Engineer: The target is an MmcQ/YjbR family DNA-binding protein from Alphaproteobacteria: MIKPEKLRAEALKLPHALERPHFDWASFRVDAQKGKIFATLPPHHEFSNVFLTPDEQRMLCAAEPRIFFPVPNKWGEKGATSIRLAACDLATLRSALVMSWRHAAPVQLHALLPGK

The starting design is a 76-residue minibinder: MSEELKEKIKKALVRAMSKYAIGLANFIMALKEKGVDEETLKLVYKYGKKQMDPFADFAEEVGIEEDEEVKAVFTE

Predicted starting complex, target first:
Amino acid sequence: MIKPEKLRAEALKLPHALERPHFDWASFRVDAQKGKIFATLPPHHEFSNVFLTPDEQRMLCAAEPRIFFPVPNKWGEKGATSIRLAACDLATLRSALVMSWRHAAPVQLHALLPGK
Amino acid sequence: MSEELKEKIKKALVRAMSKYAIGLANFIMALKEKGVDEETLKLVYKYGKKQMDPFADFAEEVGIEEDEEVKAVFTE
Repeated sequence: MIKPEKLRAEALKLPHALERPHFDWASFRVDAQKGKIFATLPPHHEFSNVFLTPDEQRMLCAAEPRIFFPVPNKWGEKGATSIRLAACDLATLRSALVMSWRHAAPVQLHALLPGK
Repeated sequence: MSEELKEKIKKALVRAMSKYAIGLANFIMALKEKGVDEETLKLVYKYGKKQMDPFADFAEEVGIEEDEEVKAVFTE
């Protein structure tokens, strides 16, 4: 089980991560030129969302269907994927956040990730 | 379309969809308080999120679909 504050802490550990509050939710982006959003934290559903490729989404949803599901709209069709925080463990959360972060970060920043 | 107009439209759309997302959450909570089962609540969430698609189409027509706030609100 991952609590919302733990997700926030884990997202902010990634290189150049910056939290952007919006109404009742938060988003996390890479604070760099051409950096993008890599995660969201809705206030009331105990889900977090990450932005993966359709292939990565299929892999995670098949491997851990209790944890991952596509956002049920057009963004889900493009790879937006929800994480059920109550069913998720820390290692799985970190892996999904890194996966999404790599898509959001300019390639020159990828060397900043710890360990290959 | 001017960047100034796009920004005004984006702000309005994000506010409207945020209110929609909050309303959906409140509706689900009300159903949960009435004892509706978890599988039915998941279906309500699924169909509720699907109803955002016409507004996603509008965002594409305006050219704001890649805006960070737009992406965030539609995945909420």

Where do they meet?

Analyst: Binder helix 2 follows the target's P72 to K78 stretch, helix 3 lies against target F51 and W75, and the tail reaches target W25. All structures and binding effects here are computed predictions, not measurements.

Engineer: The first trial makes Y45→T and E60→Q in the binder. Y45 rests on target H45, F47 and P72, while E60 forms a salt bridge with target K78.

Analyst: The pair is predicted to be harmful, and no reliable bound arrangement emerges. Losing the ring, the charge or both could be responsible.

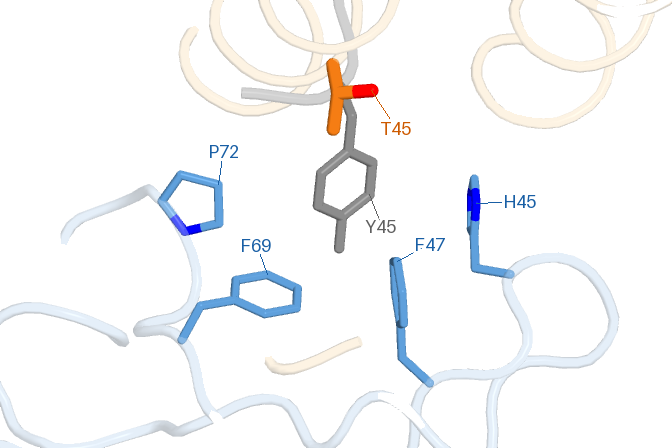
Y45→T overlaid on the parent's pose near target H45, F47 and P72, with the old side chain gray, the new orange and target residues blue. These views use one predicted model apiece and draw its polar contacts as dashes; the text follows the consensus of the predictions, so the two can differ.

Engineer: What about K50→M and E68→Q? K50 pairs with target E77, and E68 with target R29.

Analyst: They are predicted to be harmless, but without a gain the parent sequence stays. M50 keeps a backbone hydrogen bond to target P72 and Q68 bonds to target I37's backbone, so both salt bridges seem dispensable.

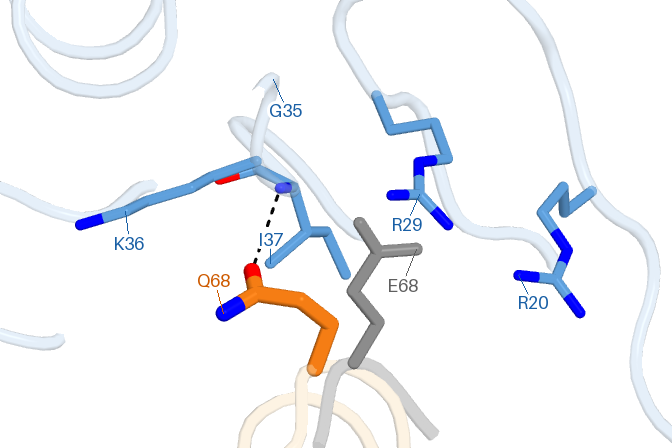
E68→Q near target R29, K36 and I37.

Engineer: Next are M52→Q and E76→M. M52 grazes target N73, and E76 lies against target W25.

Analyst: These are predicted to be very helpful, and both enter the parent sequence. Q52 hydrogen-bonds to target N73, and M76 contacts target W25 and P43. Binder N26 gains a bond to target H44, while E68 trades target R29 for I37's backbone. An amide plausibly suits the polar partner and methionine the rings, though their contributions aren't separated.

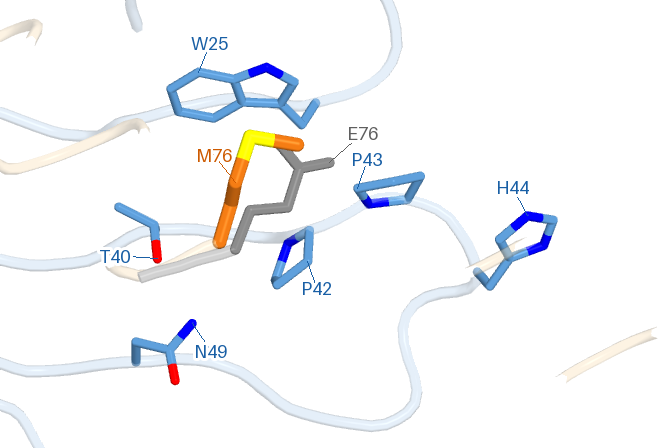
E76→M near target W25, P42 and P43.

Engineer: And K42→D with Y45→W? K42 is near the target's similarly positive R84, and Y45 covers target F47, F69 and P72.

Analyst: The prediction is harmless, so the parent sequence stands. D42 pairs with target R84, and W45 touches target H44, F47 and P72. Losing binder N26's hydrogen bond and K50's salt bridge may offset any benefit.

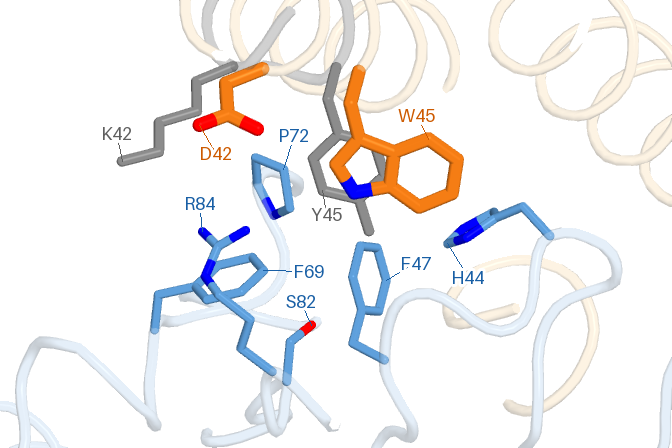
Y45→W and K42→D near target F47, P72 and R84.

Engineer: How does K50→V fare alone? The lysine bonds with target P72 through its backbone and E77 through its charge.

Analyst: It is predicted to be harmless and isn't kept. Valine only brushes target P72, but binder E66 gains a salt bridge to target K78, perhaps compensating.

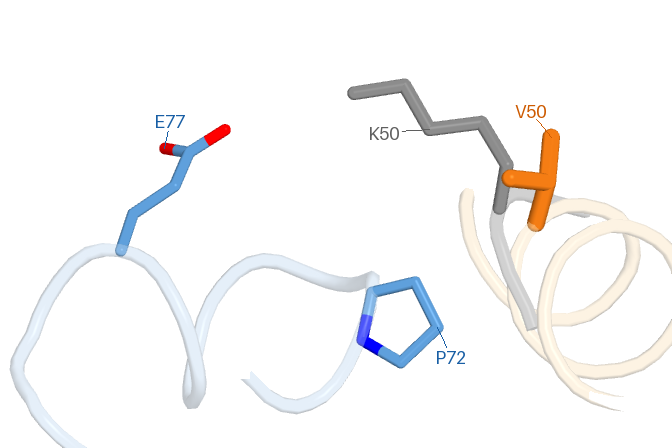
K50→V beside target P72 and E77.

Engineer: Now E68→V and A72→V. E68 touches target K36 and bonds to I37's backbone, while A72 sits against target W25.

Analyst: Together they are predicted to be very harmful. No dependable pose is available to explain it. Valine could crowd position 72, and its branching might weaken helix 3.

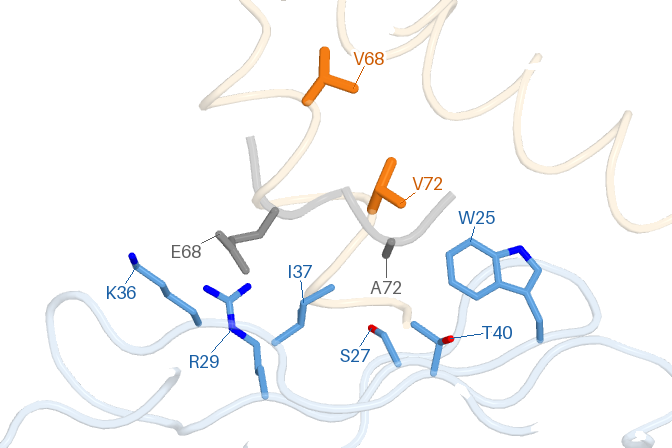
A72→V and E68→V overlaid on the parent's pose near target W25, K36 and I37.

Engineer: What if E68→A comes with K71→L? K71 lies on target I37 and F51.

Analyst: That is predicted to be harmful. A68 hardly reaches the target, and although L71 adds target W75, binder A25, N26 and M29 all lose target H44. Loosening helix 1's hold may outweigh the new packing.

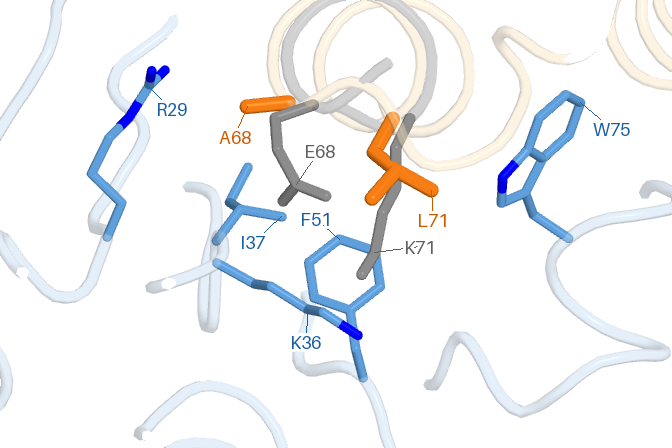
K71→L and E68→A near target I37, F51 and W75.

Engineer: Take M29→L and E69→S. M29 contacts target H44, and E69 skims target H22.

Analyst: They come out as harmless in the prediction and aren't carried forward. Leucine keeps the H44 contact, while serine has no stable partner, probably giving up little.

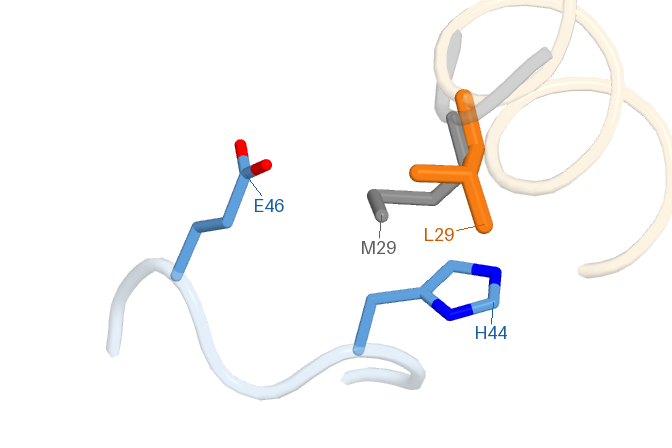
M29→L beside target H44 and E46.

Engineer: What of Q52→M with E65→P? Q52 bonds to target N73, and E65, in a loop, grazes target W75 and K78.

Analyst: The pair is predicted to be harmless, leaving the parent sequence unchanged. The N73 bond goes, and P65 makes no lasting contact. This hints that M76 supplied more of the earlier gain, though the proline clouds the comparison.

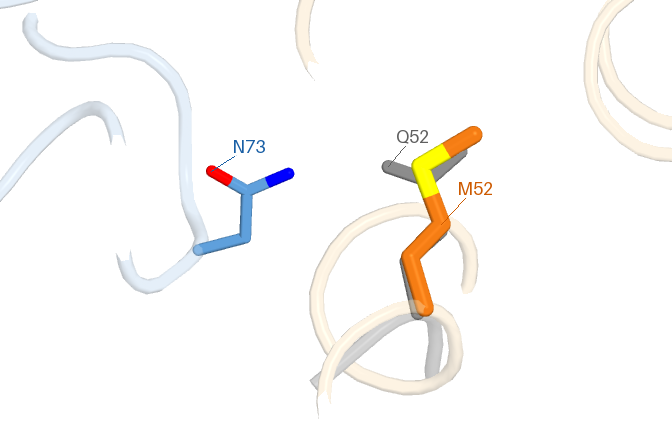
Q52→M beside target N73.

Engineer: Then K42→W and Q52→H, replacing the lysine near target R84 and the glutamine bonded to target N73?

Analyst: These are also predicted to be harmless, and neither is kept. W42 rests on target F69 and histidine preserves the N73 bond. Binder N26 and K50 lose side-chain interactions, possibly cancelling the added packing.

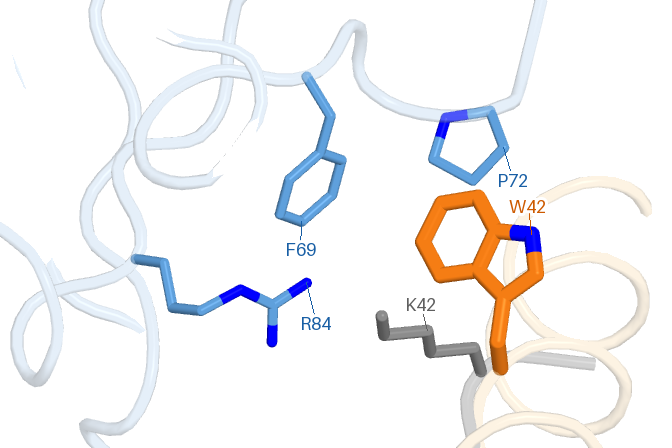
K42→W near target F69, P72 and R84.

Engineer: V73→I changes a binder residue that leans on target W25. What happens?

Analyst: It is predicted to be harmful. Isoleucine touches the same tryptophan, so the contacts don't explain the drop.

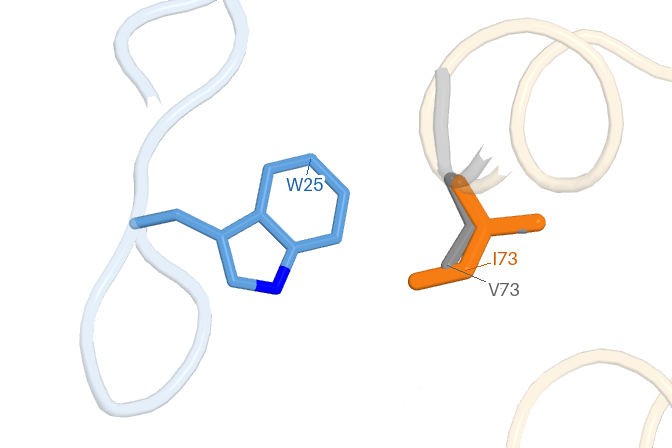
V73→I beside target W25.

Engineer: How about A25→S and K46→A? A25 meets target H44, and K46 just reaches target P72.

Analyst: They are predicted to be helpful and join the parent sequence. S25 still meets H44, and A46 settles against P72, although binder N26 loses its hydrogen bond. A small residue may let helix 2 sit closer, but either mutation could be responsible.

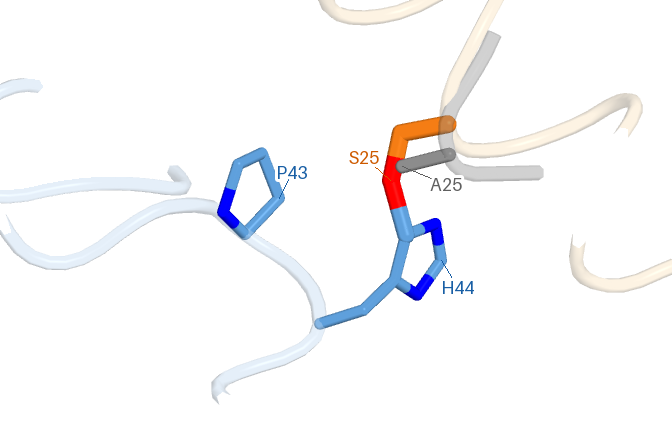
A25→S near target P43 and H44.

Engineer: And A56→I, where the binder's alanine touches target W75?

Analyst: This single mutation is predicted to be helpful and is kept. Isoleucine spans target N73, K74 and W75, probably filling space that alanine leaves open.

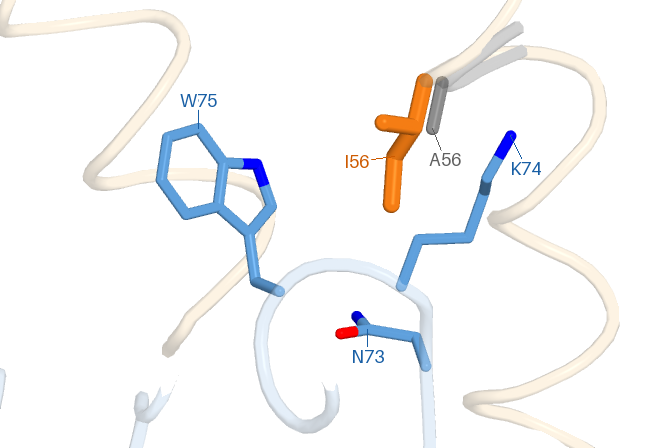
A56→I near target N73, K74 and W75.

Engineer: Next is D53→R. The aspartate contacts target N73 and K74 and bonds to K74's backbone, but sits near the target's negative E77.

Analyst: It is predicted to be very harmful. R53 has no stable contact, and binder K50, Q52 and E60 lose their bonds to target P72, N73 and K78. Aspartate likely anchors helix 2 by accepting a backbone hydrogen bond, which arginine's side chain cannot do.

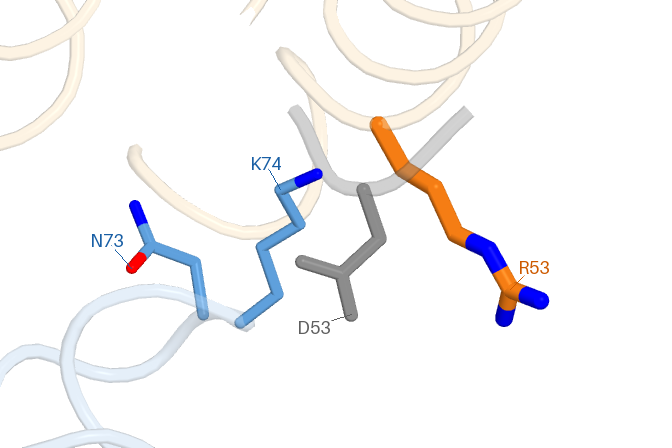
D53→R beside target N73 and K74.

Engineer: What about E68→A with M76→V? E68 now pairs with target R29 and touches I37, while M76 lies on target W25.

Analyst: The predicted effect is harmless, and the parent sequence stays. A68 gives up the salt bridge, while V76 reaches target W25, T40 and P42, which may make up for it.

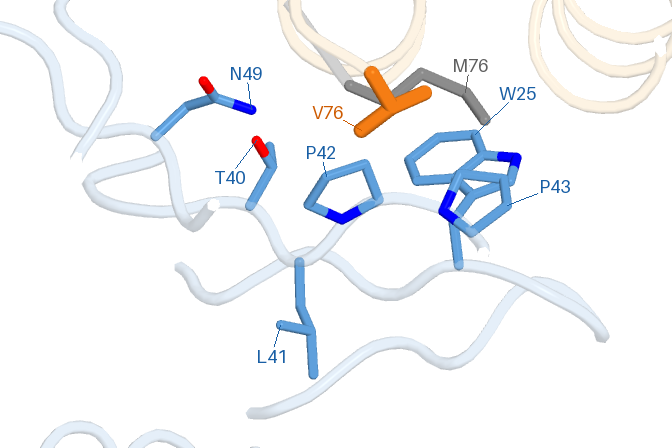
M76→V near target W25, T40 and P42.

Engineer: Consider K42→M and T75→V. K42 remains near target R84. T75 touches target F51 and W75, with backbone bonds to target T40 and N49.

Analyst: The pair is predicted to be helpful and enters the parent sequence. M42 lies on target F47 and F69. V75 keeps the N49 bond and nestles among target N49, F51, W75 and A80. Nonpolar side chains plausibly suit both aromatic patches. Removing repulsion may not suffice, since earlier trials replacing K42 bring no gain.

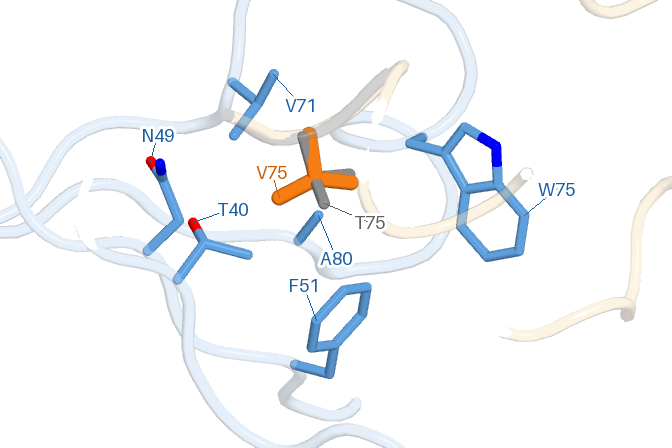
T75→V near target N49, F51, W75 and A80.

Engineer: And K49→E with D53→E? K49 rests on target P72, and D53 still bonds to target K74's backbone.

Analyst: They are predicted to be harmful. E49 adds a bond to target N73 and E53 keeps the backbone bond, but E53 lies near target E77, and binder K50 and Q52 lose their bonds. Extra length or negative charge may disturb this stretch.

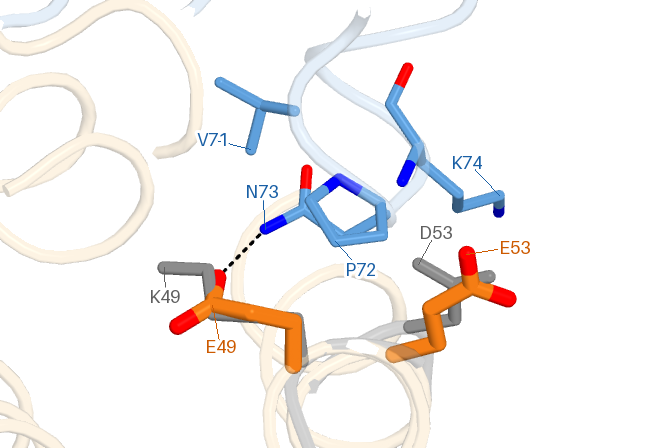
D53→E and K49→E near target P72, N73 and K74.

Engineer: Which design ranks best overall?

Analyst: The one carrying A25→S, K42→M, K46→A, M52→Q, A56→I, T75→V and E76→M. It is predicted to be far better than the start, with a confidently modelled interface: MSEELKEKIKKALVRAMSKYAIGLSNFIMALKEKGVDEETLMLVYAYGKKQQDPFIDFAEEVGIEEDEEVKAVFVM

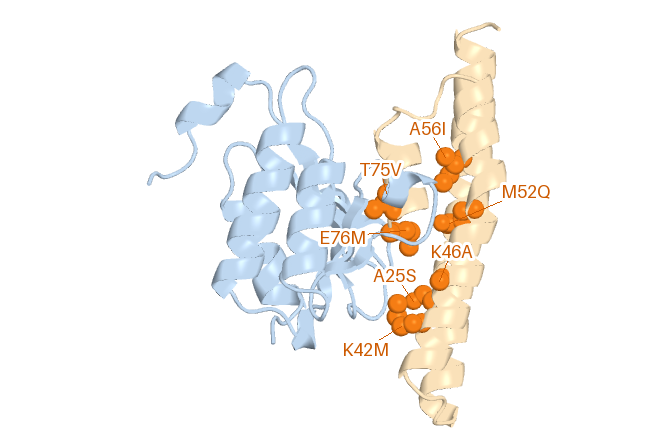
The final complex, with the target pale blue, the binder pale orange and side chains that differ from the start as orange spheres.

Engineer: So what does this target want from a binder?

Analyst: The predictions favor close packing around a polar anchor. On helix 2, that means aspartate at 53 for target K74's backbone, isoleucine at 56 against target N73 to W75, and probably an aromatic ring at 45 over target F47 and P72.

Paired mutations, with less certain individual credit, support methionine at 42 for target F47 and F69, valine at 75 for target F51 and W75, and a nonpolar residue at 76 for target W25. They also support serine at 25 together with alanine at 46. Binder positions 50 and 52 tolerate several side chains.

The predictions disfavor arginine at 53, glutamates at both 49 and 53, and isoleucine at 73. Helix 3 also fares poorly with valines at both 68 and 72, or with alanine at 68 alongside leucine at 71.